Designing a nanobody against a Bacillaceae DNA alkylation repair protein

The target, a DNA alkylation repair protein from Bacillaceae (possibly one domain of it): MNSYIQELVNVYSKHTDVEYAEWSKKYLRNQFEFLGIRSPIRRTLTKQFMKEHGLPTESNRKDIILMLWDLPEREYQKAALDILEKEKKNLCAEDMPWLVNLIVSK

The starting nanobody: QVQLVESGGGLVQAGGSLRLSCAASRSVFSLYYMGWYRQAPGKQRELVADIFDDGDTDYADSVKGRFTIARDNAKNTAYLQMNSLKPEDTAVYYCNAVQDSGSIEELWGQGTQVTVSS

Here is the predicted structure of the unmutated complex.
């Protein structure tokens, strides 16, 4: 159990909306699960989370991104992308193979 | 109750410019996020540009290089400078914001019409 992931899950879980989640799932033809967090709110929560808890370390960055990617709800993959955007200057050539695999998987 | 008030819309010829403003009335809370969305008849509302209180911005691909978003945090106001306007930019433009008034909530304006004639 990763404490960084657990904290992000706790933050997002306080702002879920079941009706919006079902609407989003229907709208995308049941291809994804959703928590039901509207994009401006989700992005705000993620920026506040990164400000309060920091970014992943070099040693755990890949594991954190992959764990978020494997969660069922689409908002967690969007959070992973937000974190990667903030870390783009810290990524190196060794990261490209696993980053490419993420892009093609979803 | 806090309201977002848009201004600066109107009719303009293609190639022209408009500047939209969005001000939060009576807000005593910081706005974390301000954004502009637009909706043309028969289409879904789409993000045009947004800006966070730290200055981070994002733009739709269709407006990059033509539109610029800015904000004045002291006035709780966002601006959208729209240059090189095209007929396909014709839409109702809506202001959107996120505040923390005890809970994190979205605010929406009523919209302002922008019409670009060929």
């Amino acid at each position: 159990m990763n404490s960084y992931i657990q904290e992000l899950v706790n933050v997002y879980s306080k702002h879920t909306d079941v009706e919006y989640a079902e609407w989003s799932k229907k709208y995308l033809r049941n291809q994804f699960e959703f928590l039901g967090i509207r994009s401006p709110i989700r992005r705000t929560l993620t920026k506040q989370f990164m400000k309060e808890h920091g970014l992943p370390t070099e040693s755990n960055r890949k594991d954190i991104i992959l764990m978020l990617w494997d969660l069922p709800e689409r908002e967690y993959q969007k959070a992973a992308l937000d974190i990667l955007e903030k870390e783009k200057k810290n990524l190196c050539a060794e990261d490209m193979p696993w980053l490419v695999n993420l892009i093609v998987s979803k | 109750q806090v309201q977002l008030v848009e201004s600066g819309g109107g009719l303009v010829q293609a190639g022209g410019s408009l500047r939209l403003s969005c001000a939060a009335s009576r807000s005593v809370f910081s706005l974390y996020y301000m954004g502009w969305y637009r909706q043309a008849p028969g289409k879904q509302r789409e993000l045009v540009a947004d800006i966070f209180d730290d200055g981070d911005t994002d733009y739709a691909d269709s407006v990059k290089g033509r539109f610029t978003i800015a904000r004045d945090n002291a006035k709780n106001t966002a601006y959208l400078q729209m240059n090189s306007l095209k007929p396909e930019d014709t839409a109702v433009y809506y202001c959107n914001a996120v505040q923390d008034s005890g809970s994190i909530e979205e605010l929406w304006g009523q919209g302002t019409q922008v019409t670009v004639s060929s």

The site is largely helical. The target's basic R43, K47 and K86 form salt bridges with D50, D54 and D56 in the binder's CDR2, beside the binder's F52. The target's P40, I41, T44 and Q48 provide a packing surface for CDR1 and CDR3. Residues are numbered sequentially along each chain, not by an antibody scheme.

All structures and binding effects here are computed, not measured. Each step mutates the incumbent, the best binder so far.

1. Q: What do Y33I, F52G and I104F do? A: The predicted effect is strongly negative. In the incumbent, Y33 rests on target P40, I104 on target I41, and F52 on target R43, T44 and K47. The variant cannot be placed reliably. Losing the F52 ring is a plausible cause, though the mutations are not tested separately.

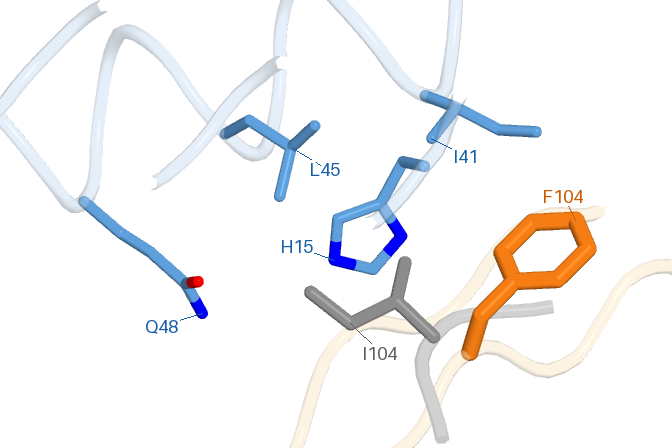
I104F near target H15, I41, L45 and Q48, with the old side chain gray, the new one orange and target residues blue. Only one of the repeated predictions is pictured each time, with dashes for its possible hydrogen bonds; the text goes by what most predictions agree on, which may be fewer bonds.

2. Q: How about F29S, Y33L and D58Y? A: They are predicted to be helpful, and all three carry forward. Binder position 29 has no lasting contact before or after, L33 takes over the packing on target P40, and Y58 only grazes target R43, as the aspartate did. These contacts do not explain the gain.

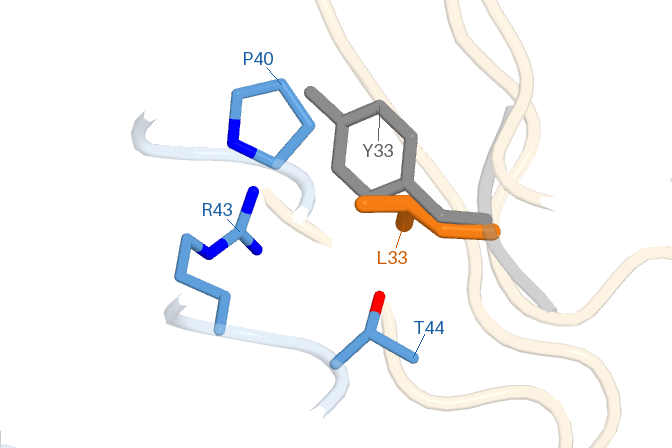
Y33L beside target P40, R43 and T44.

3. Q: What if D50E and D56E lengthen two acids? A: The pair is predicted to be harmless but no improvement, so the incumbent stays. E50 keeps the salt bridge to target R43 and adds packing, while E56 still pairs with target K47 and K86. Binder Y37 gains a hydrogen bond to R43 as binder Y32 loses one to target Q48, perhaps an even trade.

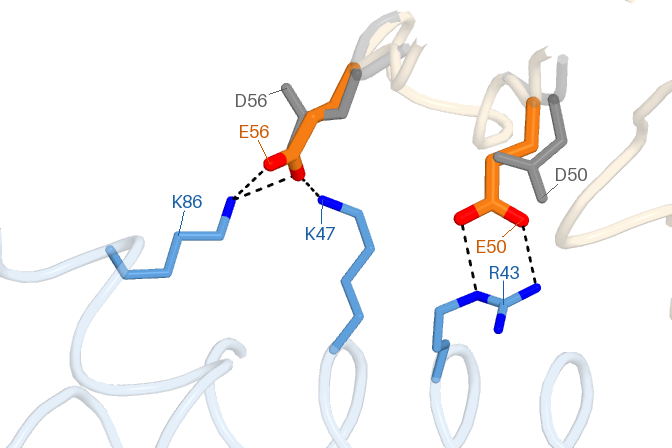
D50E and D56E with target R43, K47 and K86.

4. Q: What follows from F52T and V98L? A: They are predicted to be very harmful, and no dependable binding pose emerges. Threonine probably cannot cover the surface that F52 did, and leucine may crowd the spot where V98 meets target P40, I41 and T44.

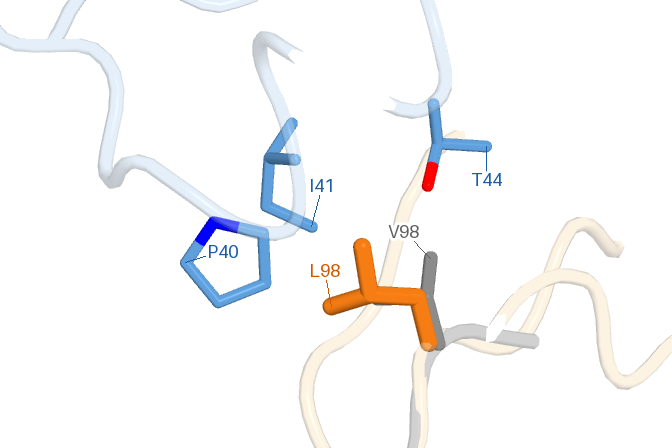
V98L overlaid on the incumbent's pose, by target P40, I41 and T44.

5. Q: How do Y32K, D50N and F52Y fare? A: Their predicted effect is sharply negative, with the binder's placement uncertain. They remove the ring lying on target T44 and Q48 and the charge paired with target R43, so the hydroxyl added at binder position 52 cannot be singled out.

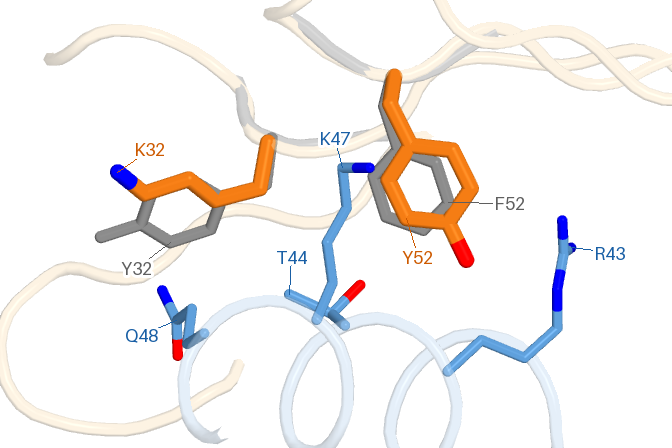
F52Y and Y32K on the incumbent's pose, with target R43, T44, K47 and Q48.

6. Q: And F52Q, D56E and E106Y? A: This set is predicted to be highly harmful, and yields no trustworthy complex. D56E was tolerated in step 3, so suspicion falls on losing the F52 ring or on putting a bulky tyrosine where E106 touches target P40 and I41.

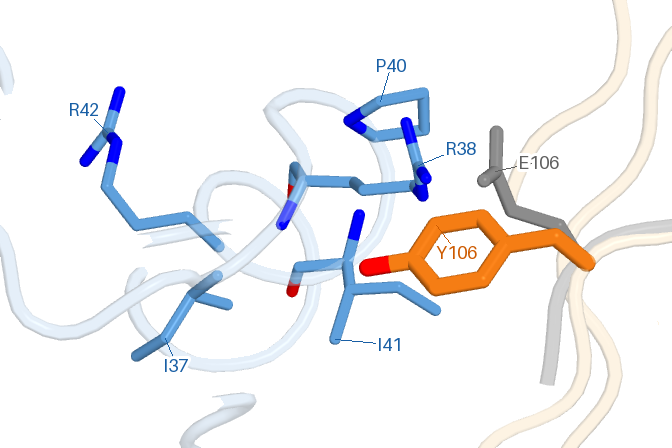
E106Y on the incumbent's pose, near target R38, P40 and I41.

7. Q: What happens with D54H and N96L? A: The predicted effect is strongly negative. L96 packs against target P40, which N96 only brushed, but H54 gives up the salt bridge to target K47. The binder shifts, losing its Y32 hydrogen bond and its E106 packing. The new nonpolar contact apparently cannot compensate.

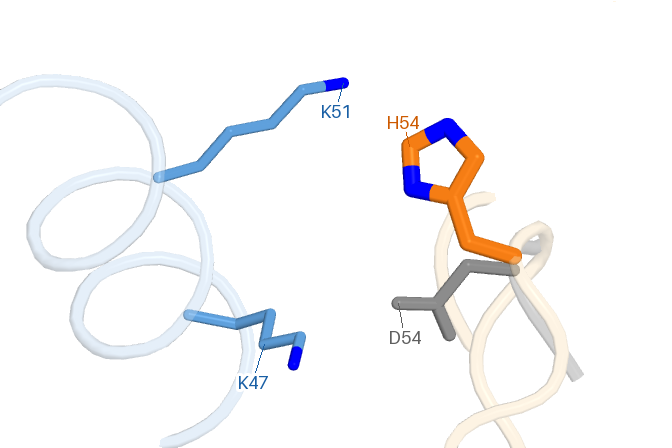
D54H with target K47 and K51.

8. Q: What comes of D50R, F52L and Y58R? A: They are predicted to be very harmful, leaving no credible pose. Two arginines now occupy positions that faced target R43, one replacing its salt-bridge partner. Repulsion is a likely cause, possibly compounded by the smaller side chain at binder position 52.

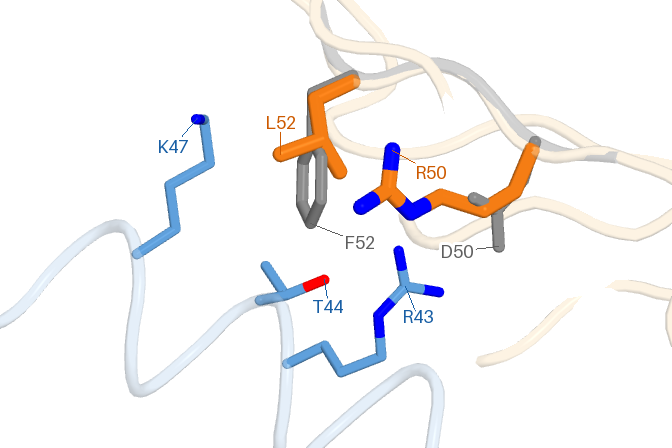
F52L and D50R on the incumbent's pose, beside target R43, T44 and K47.

9. Q: What do Y32F, S101R and G102P bring? A: The predicted effect is positive, and this becomes the incumbent. Without the hydroxyl, F32 loses the hydrogen bond to target Q48 but packs against K47 as well as T44 and Q48. Neither R101 nor P102 holds a steady contact, though they may reshape CDR3. Binder Y37 settles against target S39 and P40, hydrogen bonding to S39, while binder F52 and E106 release target T44 and P40, respectively.

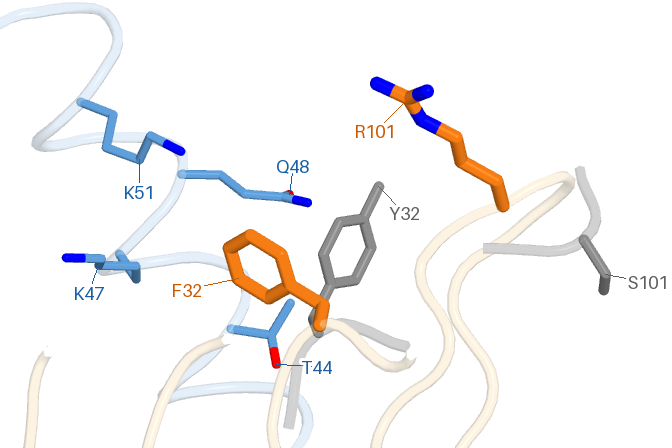
Y32F and S101R with target T44, K47, Q48 and K51.

10. Q: What about D56R, Y58D and P102R? A: A large negative effect is predicted, and the binder has no clear placement. D56R reverses a charge paired with target K47 and K86, probably creating repulsion. Y58D also removes a ring that by now lies against target R43.

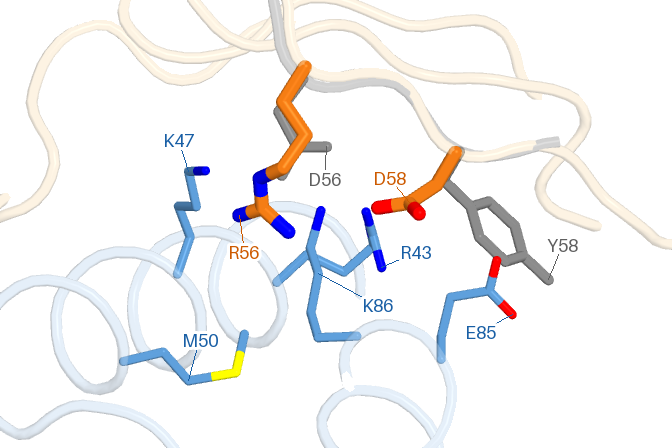
D56R and Y58D on the incumbent's pose, with target R43, K47, E85 and K86.

11. Q: How does the binder take F52I, D54E and D56Y? A: The combination is predicted to be severely harmful, with no reliable pose. Binder position 54 stays acidic, so likelier causes are the loss of D56's two salt bridges and of the ring against target R43 and K47.

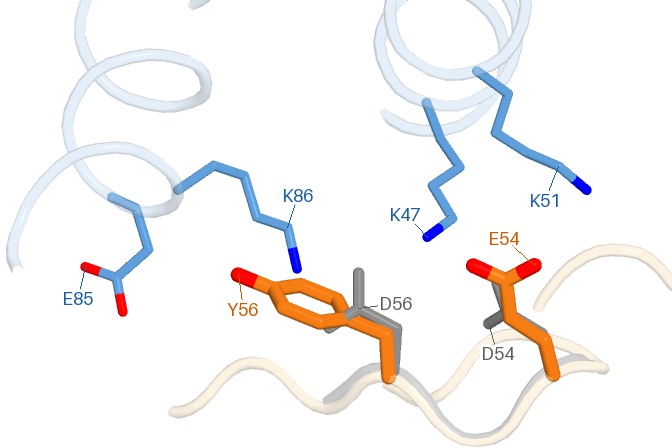
D56Y and D54E on the incumbent's pose, near target K47, K51, E85 and K86.

12. Q: What is the effect of D50N with N96K? A: It is predicted to be strongly negative, and the complex is left unresolved. Asparagine cannot form D50's salt bridge to target R43, and lysine brings a long, charged chain to where N96 now packs against target P40. Either could be responsible.

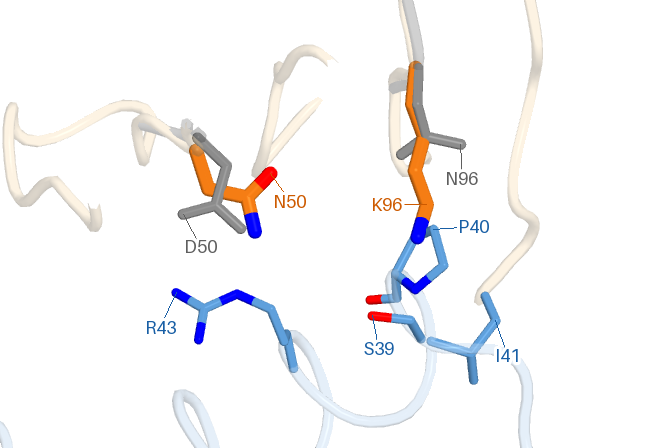
D50N and N96K on the incumbent's pose, by target S39, P40, I41 and R43.

13. Q: Where do D54E and Y58G lead? A: They are predicted to be harmful. E54 preserves the salt bridge to target K47, and binder E106 regains target P40, but G58 hardly reaches target R43. The missing tyrosine packing seems the best explanation.

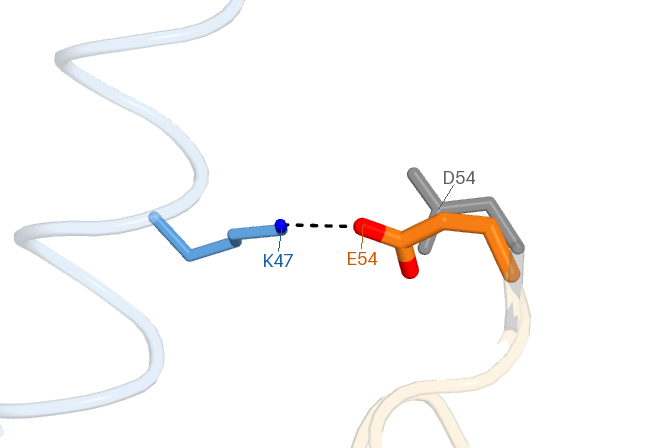
D54E beside target K47.

14. Q: What about Y58W and E106L? A: These are predicted to be helpful, and both join the incumbent. The broader W58 ring keeps target R43 and reaches target E85. L106 gives up the salt bridge E106 had formed with target R38, but packs against P40 in addition to R38 and I41. Wider packing at either position could explain the gain.

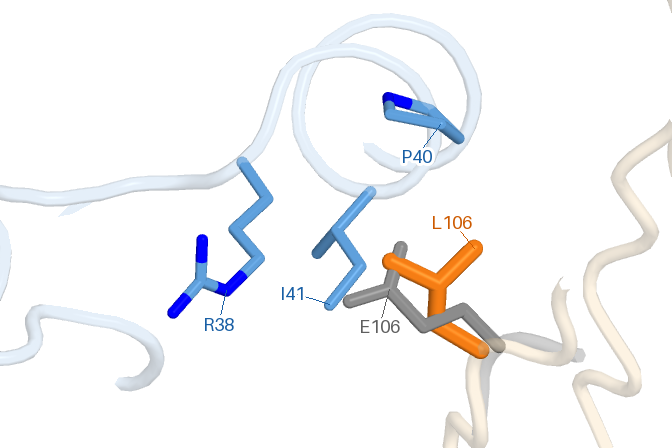
E106L with target R38, P40 and I41.

15. Q: How do L33V, F52W and I104R play out? A: The predicted effect is heavily negative. The binder adopts a different pose: its residue 33 moves from target P40 to K51, and W52 lies on target K47, M50, K51 and K86. Whereas I104 packed against target H15, I41 and L45, R104 hydrogen bonds to the target backbone at K51 and E52. A charge may be a poor fit for the original, largely nonpolar patch.

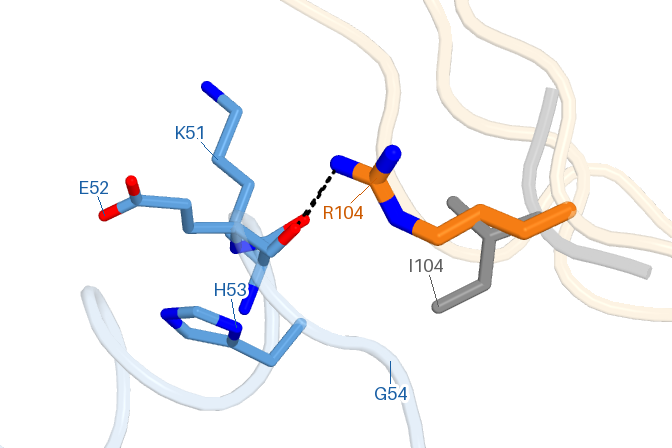
I104R with the incumbent laid onto the variant's pose, near target K51, E52, H53 and G54.

16. Q: What do V28T and W58D change? A: Their predicted effect is negative. Binder position 28 makes no steady contact either way. D58 gains a salt bridge to target R43, but the contact with target E85 disappears, as does binder L47's packing on R43. A large ring appears to be worth more here than another acid.

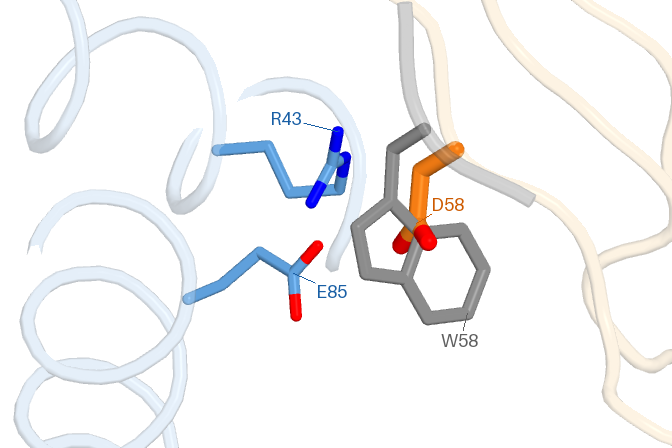
W58D with target R43 and E85.

17. Q: What if F32W and L33F enlarge two CDR1 side chains? A: This is predicted to be very harmful, and no convincing pose results. F32 already sits against target T44, K47 and Q48, and L33 against target P40, so there may be too little room for both larger groups.

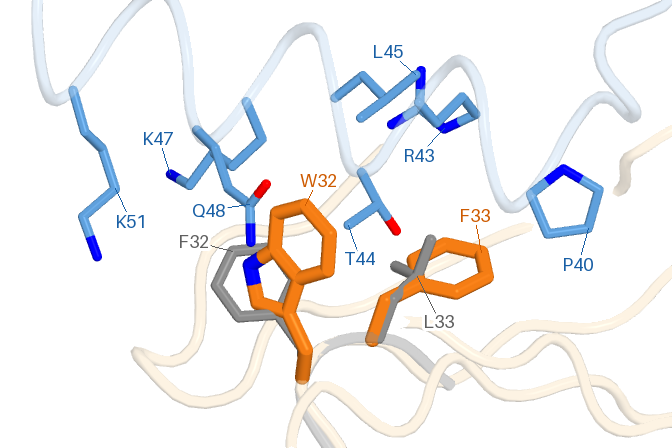
F32W and L33F on the incumbent's pose, by target P40, T44, K47 and Q48.

18. Q: How do F32L, F52V and N96R fare? A: The predicted effect is strongly negative, with the binding geometry uncertain. Both rings touching target K47 give way to smaller side chains, and an arginine replaces the asparagine against target P40. Lost packing and added charge may both contribute.

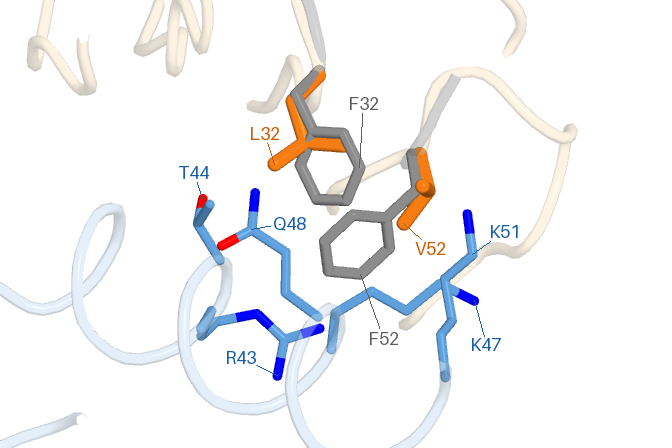
F32L and F52V on the incumbent's pose, with target R43, T44, K47 and Q48.

The best design comes from step 14 and is predicted to be far better than the start, with a confidently modelled interface. It carries F29S, Y32F, Y33L, D58W, S101R, G102P and E106L.

Its sequence: QVQLVESGGGLVQAGGSLRLSCAASRSVSSLFLMGWYRQAPGKQRELVADIFDDGDTWYADSVKGRFTIARDNAKNTAYLQMNSLKPEDTAVYYCNAVQDRPSIELLWGQGTQVTVSS

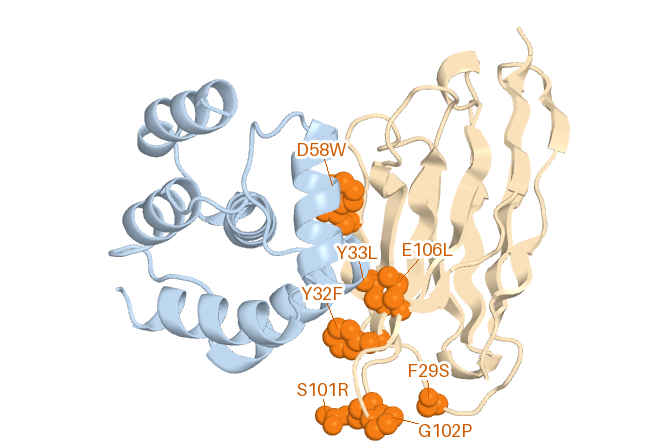
The final complex, with the target pale blue, the binder pale orange and side chains that differ from the start as orange spheres.

Against this target, the predictions favor acids flanked by aromatic rings. Binder D50 pairs with target R43, D54 with target K47, and D56 with target K47 and K86; glutamate at binder positions 50 and 56 does about as well. Binder F32, F52 and W58 pack around target R43 and K47, whose long side chains offer surface as well as charge.

Around target P40 and I41, the predictions favor mostly nonpolar packing from binder L33, V98, I104 and L106, supported by N96 and framework Y37 and W108. Hydrogen bonds from binder Y37 to target S39 and from binder D100 to target Q48 add polar anchors.

They argue against neutralizing or reversing the binder's CDR2 acids, removing the ring at 58, enlarging 32 and 33 together, or placing positive charge at 96 or 104. Every variant lacking F52 also fares far worse. Each carries other mutations too, so the case is circumstantial, but keeping that phenylalanine is the choice the predictions best support.